The starting design was a nanobody that sat against a DUF3892 domain-containing protein from Alkalibacterium, holding on mainly through CDR2 with help from CDR1.

Target sequence: MLLYATKIKMYPGCTDSLRCQDIESICLEGSNNKTYHLRETVHALLKYNPKTVAVKNEEKFFLEAATSPTGNPYVRTENHSKKSDPLLSLPRL

Starting nanobody: QLQLVESGGGLVQAGGSMRLSCAASRNVFYFGVGWHRQAPGKQRELVAKILLDLTDYADSVKGRFTISRDNTKNTVYLQMNSLKVEDTAVYYCAATPLNDEEGYWGQGTQVTVSS

Backbone model:
Amino acid sequence: MLLYATKIKMYPGCTDSLRCQDIESICLEGSNNKTYHLRETVHALLKYNPKTVAVKNEEKFFLEAATSPTGNPYVRTENHSKKSDPLLSLPRL
Amino acid sequence: QLQLVESGGGLVQAGGSMRLSCAASRNVFYFGVGWHRQAPGKQRELVAKILLDLTDYADSVKGRFTISRDNTKNTVYLQMNSLKVEDTAVYYCAATPLNDEEGYWGQGTQVTVSS
């Protein structure tokens, strides 16, 4: 089952952030429904199931589980550029 | 290791309802868990799958079947409503730990729908 990230929610005070670490939750979309999940849940999903969540525009960018320097779980695209992670281009709530 | 045990199959009249259970020996919340079925002389087909709260269904069962889970019991369910004779099959539970690789399978449970 391939899932797509379609929207992101930033932490309060971070609505304009350009850091994946400031993403609170992600809208995941399957073929039948869509649901929001906290970054910790998506982080754990990706650890068990690599290459199961993508951002799609002209190309497909898979998400990966990542850990901040302070040990906090978050998500980003694989092999991302710090300057323009496609996950951060998604509509924000 | 992961063990899966299906239950809840049996005989039911057409138009009736039945609920299948897939009990897992450990937490499967982060696995893709699916129900497959195989009728005599036919290929096994995917019926429904769940990953987190995201679900997917075969076209032949959309609107009639619902996959769900209870994480406190490590159990995945298939609620089958408006059953038809063509739903008669052995139903298998499967959990896939990574990508598209086949993972763990249950022994199967027979569902027979009589007219």

Numbering runs sequentially along each chain, not by an antibody scheme. In CDR1, Y30 lay against the target's helix at A44, L45 and Y48. In CDR2, L51 and L52 also met target L45, with L52 extending to H37 and T41, while L54 nestled among target L3, L28, N33 and K34. The nanobody's D53, T55 and D56 hydrogen-bonded along the target loop from S31 to N33. All structures and binding outcomes here were predicted by computation, and none was measured.

## Mutant 1: Y57T

Y57, which rested against target N32, was changed to threonine. The mutant ranked better and became the working design. T57 hydrogen-bonded to N32, and the nanobody's D53 gained hydrogen bonds to target T35 and H37. A small polar side chain probably let CDR2 settle more favorably.

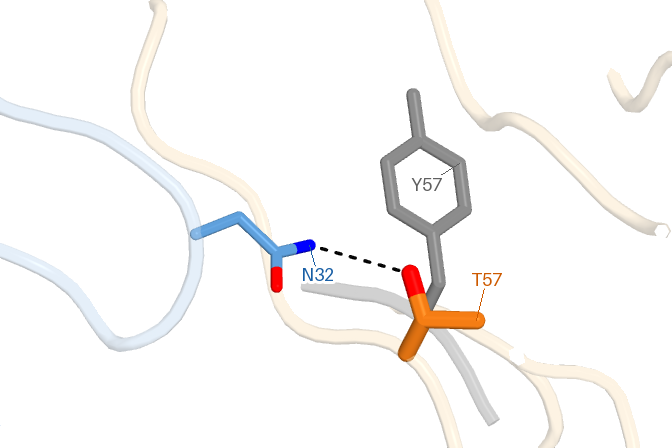
Y57T beside target N32, with the old side chain gray, the new one orange and the target blue. Here and below, any dashes link polar atoms that lie close in one sampled model; the text follows the consensus of the predictions, so the two can differ.

## Mutant 2: L54Q, L98Y

Glutamine replaced L54, which touched target L3 and L28, and tyrosine replaced CDR3's L98, which grazed target Y48 to P50. This was a poorer predicted binder and was dropped. Q54 bonded to the target backbone at N32 and N33, but neighboring T55 lost its backbone bonds there. Y98 found no steady partner. A polar group near the target's leucines may have been costly, though neither change was isolated.

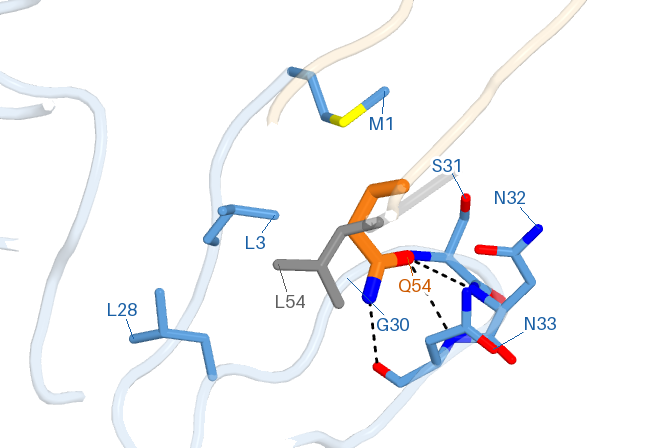
L54Q among target M1, L3, L28 and G30 to N33.

## Mutant 3: L98N

L98, at the fringe of target Y48, N49 and P50, became asparagine. The change was expected to enhance affinity and was kept. N98 stayed just as peripheral, while the nanobody's Y30 picked up target T41. The local contacts did not explain the gain.

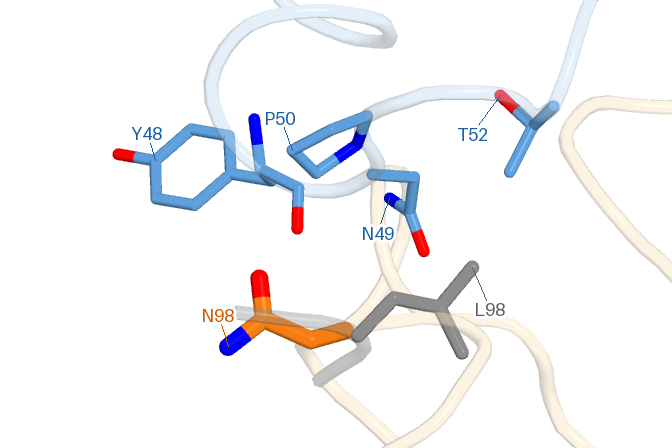
L98N near target Y48, N49, P50 and T52.

## Mutant 4: I50T, L52T, N98F

Threonines replaced I50, which skimmed target M1, and L52, which covered target H37, T41 and L45, while the peripheral N98 became phenylalanine. The mutant ranked far worse and was discarded. F98 reached target N49 and P50, and T50 remained marginal, but the nanobody's T52 only brushed H37 and L45. Losing leucine's hydrophobic reach was a plausible cause.

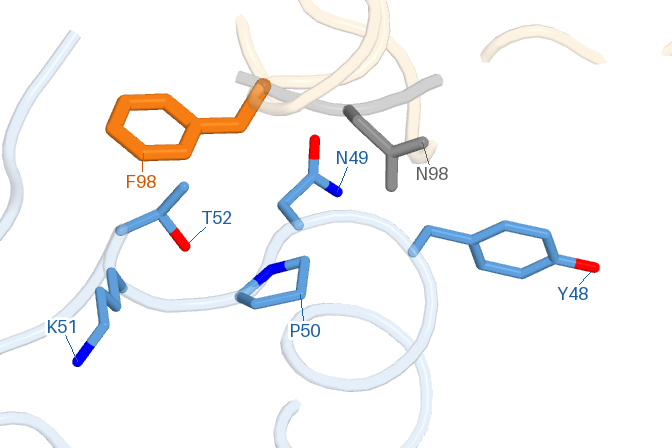
N98F beside target residues Y48 to T52.

## Mutant 5: L52F, D53I, T55S

L52, against the target helix, became phenylalanine; D53, bonded to target T35 and H37, became isoleucine; and T55, bonded along target S31 to N33, became serine. By the score this was far inferior, so none was kept. F52 retained its partners and added target L3, but I53 could not make aspartate's side-chain bonds, and S55 kept only a backbone bond to S31. Extra nonpolar contact apparently did not repay the lost polar network.

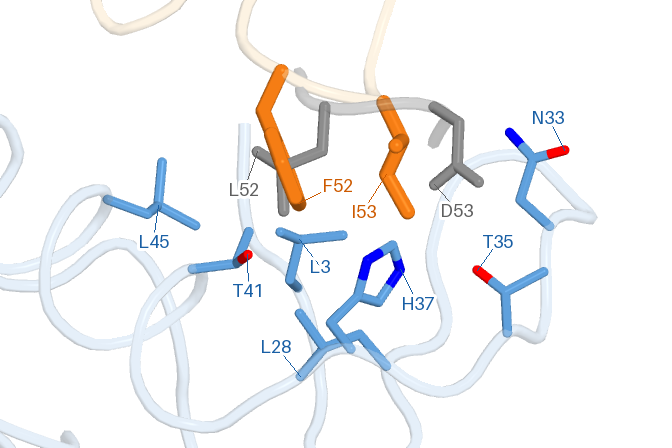
L52F and D53I with target L3, T35, H37, T41 and L45.

## Mutant 6: Y30F, P97Y

Y30, lying along the target helix from T41 to Y48, lost its hydroxyl, and P97, just within reach of target Y48 and N49, became tyrosine. The pair gave a better predicted binder and was carried forward. F30 kept most of the helix contacts, Y97 leaned on Y48, and the backbone of the nanobody's N98 bonded to N49. A firmer CDR3 foothold may have helped, but the credit could not be divided.

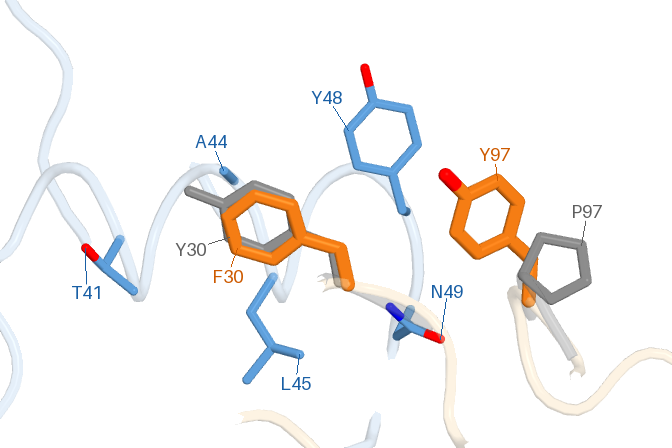
Y30F and P97Y with target T41, A44, L45, Y48 and N49.

## Mutant 7: N99P, E102P

Prolines replaced N99, in glancing contact with target P50 and T52, and E102, which had no stable partner on the target. Affinity was expected to fall sharply, and the working design stood. P99 met P50, but the backbone bond from nanobody N98 to target N49 disappeared. The prolines may have restricted CDR3 to a less suitable shape.

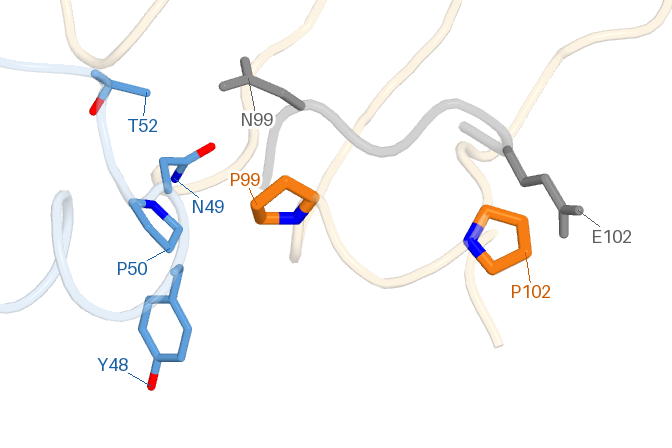
N99P and E102P with target Y48, N49, P50 and T52.

## Mutant 8: F30Y, D56K

F30, on the target helix, returned to tyrosine, and D56, which touched target M1 and bonded to S31, became lysine. The ranking hardly moved, and neither was adopted. Y30 made the same contacts as F30. K56 touched M1 and S31 without the hydrogen bond, and the nanobody's N99 gained contact with M1. Both positions seemed tolerant, unless opposing effects cancelled.

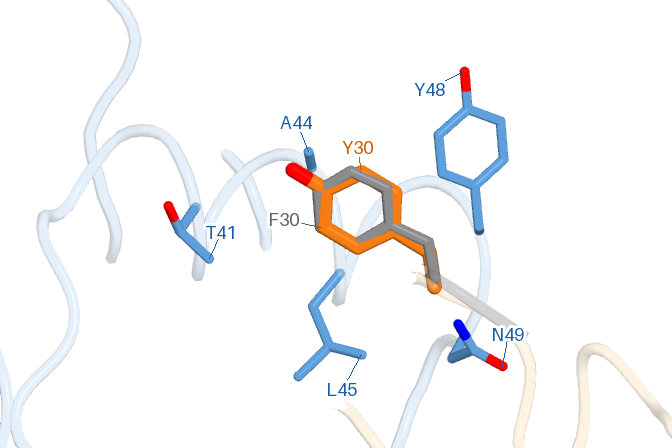
F30Y against target T41, A44, L45, Y48 and N49.

## Mutant 9: T55Q, Y97F

Glutamine replaced T55, with its bonds to target S31, N32 and N33, and phenylalanine replaced Y97 on target Y48. This much poorer predicted binder was set aside. F97 still met Y48, but Q55 kept only the backbone bond to N33, and the nanobody's D53 let go of target T35 and H37. That pointed to disturbed CDR2 bonding, without excluding a role for the tyrosine hydroxyl.

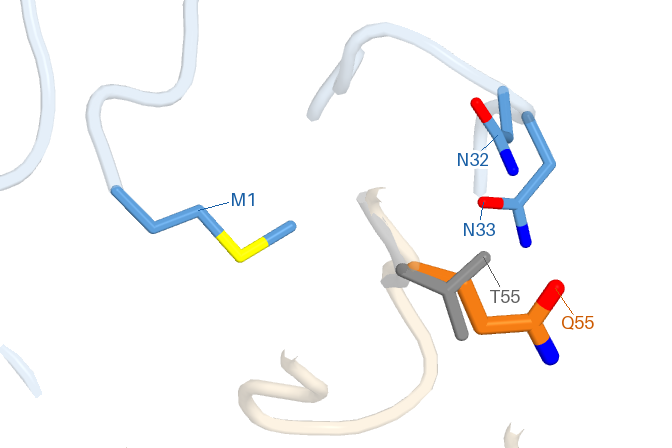
T55Q near target M1, N32 and N33.

## Mutant 10: F29D, T55Y, N98S

F29, which grazed target T41, became aspartate; T55, on the target's S31 to N33 loop, became tyrosine; and N98, bonded through its backbone to target Y48 and N49, became serine. Superior by the score, this became the working design. D29 made no lasting contact. Y55 lay against N32 and N33, and S98 against N49, both with backbone bonds, although the nanobody's D56 and T57 lost their hydrogen bonds to the target. The closer fit at either loop may have compensated.

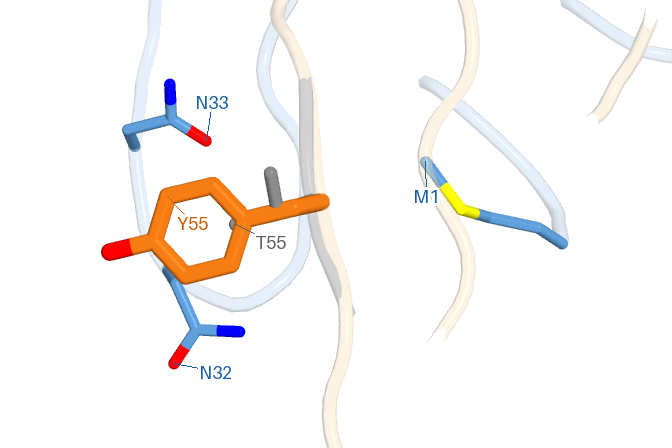
T55Y with target M1, N32 and N33.

## Mutant 11: Y55T

Y55, against target N32 and N33, went back to threonine. Predicted affinity was essentially unchanged, so tyrosine stayed. T55 restored the earlier loop bonds, including those from its neighbors D56 and T57. The two arrangements looked equivalent, suggesting that the preceding gain owed more to F29D, N98S or both.

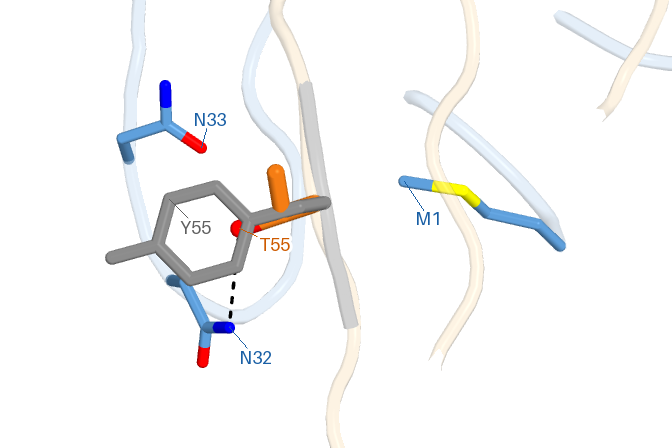
Y55T beside target M1, N32 and N33.

## Mutant 12: L54R, Y55F, D56L

Arginine replaced L54 beside target L3 and L28, phenylalanine replaced Y55 on target N32 and N33, and leucine replaced D56, now only loosely near target M1, S31 and N32. The mutant ranked far worse and was rejected. It could not be reliably placed on the target, leaving no contacts to interpret. A charge at the hydrophobic patch was one possible cause.

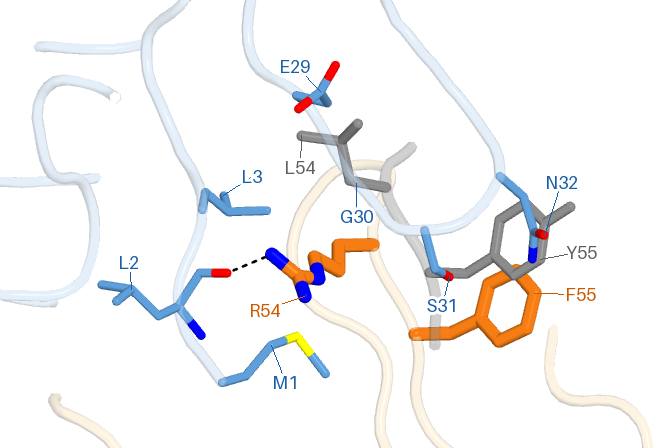
L54R and Y55F with target M1 to L3 and E29 to N32.

## Mutant 13: Y55A, S98N

Y55, lying on target N32 and N33, was trimmed to alanine, and S98, on target N49, reverted to asparagine. The changes were expected to reduce affinity and were not retained. N98 matched serine's contacts, whereas A55 kept only a backbone bond to N33. Alanine offered neither tyrosine's surface nor threonine's hydroxyl, though the reversion may also have contributed.

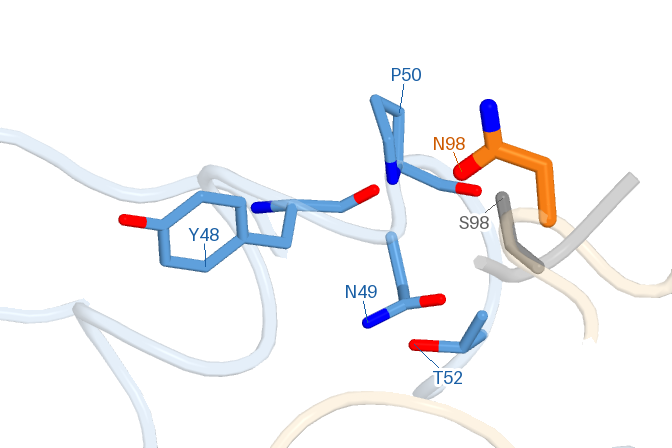
S98N near target Y48, N49, P50 and T52.

## Mutant 14: T96L

T96, which scarcely reached target N49, became leucine. The result was far inferior by the score, and threonine stayed. L96 was equally marginal, but the nanobody's L52 lost contact with target L45. The effect was probably indirect, perhaps through the way the binding loops were supported.

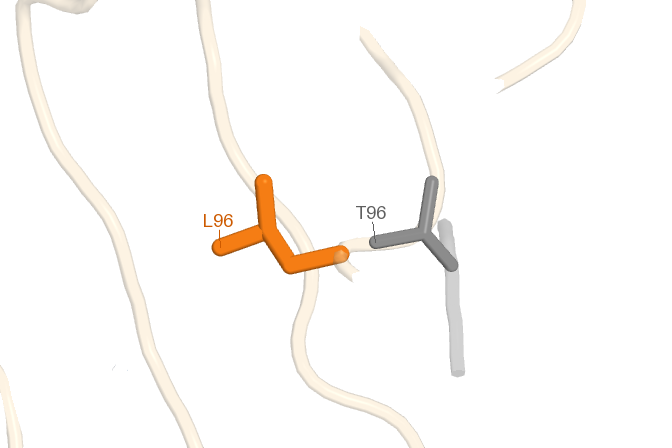
T96L, with no target residue close enough to be drawn.

## Mutant 15: L54F

L54, among target L3, L28, E29, N33 and K34, was enlarged to phenylalanine. It ranked about level, and leucine was retained. F54 kept L3 and L28 and extended to target G30, T35 and H37, while the nanobody's L52 lost H37 and its Y55 lost N33. The site seemed to accept a larger hydrophobe at its neighbors' expense.

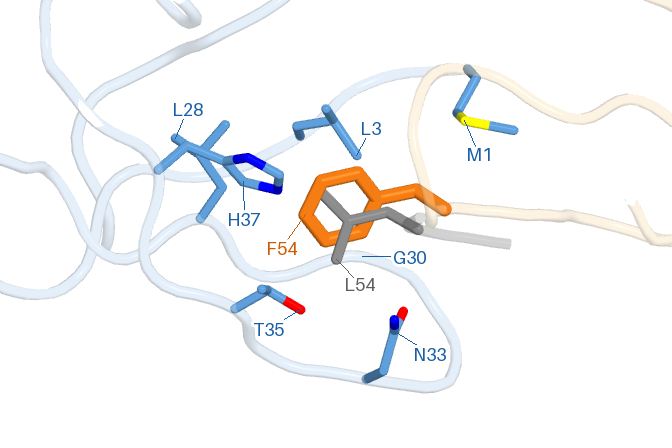
L54F among target L3, L28, G30, N33, T35 and H37.

## Mutant 16: L52D

Aspartate replaced L52, which spanned target H37, T41 and L45. Predicted binding was much poorer, and the change was dropped. D52 hydrogen-bonded to H37 but gave up both helix residues. A short, charged side chain was probably a poor substitute for nonpolar cover over L45.

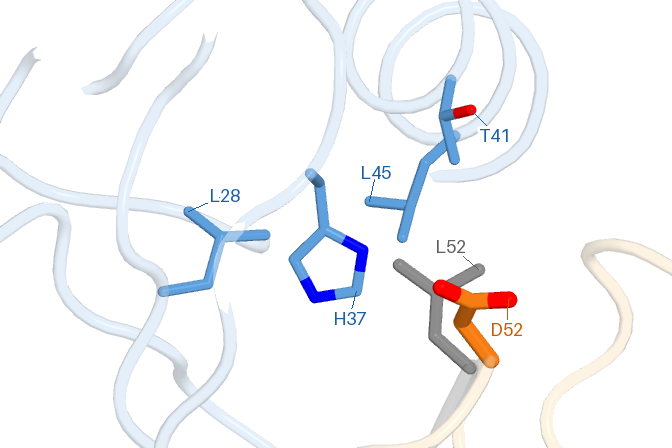
L52D with target L28, H37, T41 and L45.

## Mutant 17: L51R, T96N

L51, bridging target L3 and L45, became arginine, and T96, at the edge of target N49, became asparagine. This ranked far worse, leaving the working design in place. R51 turned to target N49 and T52, N96 had no steady contact, and the nanobody's L52 came off target T41 and L45. Lost hydrophobic contact was a likely factor, although position 96 had already proved sensitive alone.

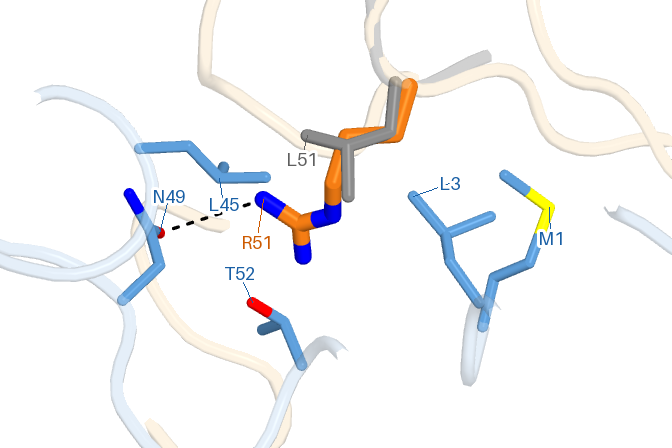
L51R with target M1, L3, L45, N49 and T52.

## The resulting design

The best design overall was mutant 10, which ranked far better than the start and had a confidently predicted interface. It carried F29D, Y30F, T55Y, Y57T, P97Y and L98S.

Final nanobody: QLQLVESGGGLVQAGGSMRLSCAASRNVDFFGVGWHRQAPGKQRELVAKILLDLYDTADSVKGRFTISRDNTKNTVYLQMNSLKVEDTAVYYCAATYSNDEEGYWGQGTQVTVSS

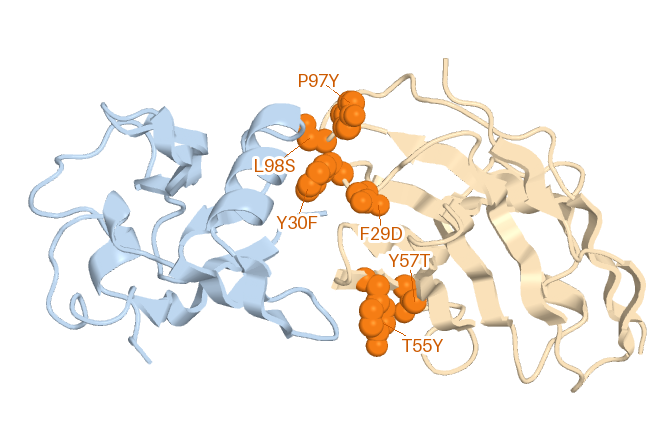
The final complex, with the target pale blue, the nanobody pale orange and side chains that differ from the start as orange spheres.

For this target, the predictions favored a hydrophobic center bordered by hydrogen bonds. The center used an aromatic ring at nanobody position 30 against the target helix, leucines at 51 and 52 around target L45, and leucine or phenylalanine at 54 over target L3 and L28. At the border, they favored D53 bonding to target T35 and H37, tyrosine or threonine at 55 along target N32 and N33, and threonine over tyrosine at 57. In CDR3, the best-ranked designs kept T96, set Y97 against target Y48 and placed a small polar residue at 98 beside target N49.

The predictions argued most directly against aspartate at 52 and leucine at 96. From combined changes, and so less certainly, they also disfavored polar or charged replacements for the CDR2 leucines, isoleucine at 53, serine, glutamine or alanine at 55, and prolines at 99 and 102. New contacts rarely helped when they came at the cost of the hydrophobic center.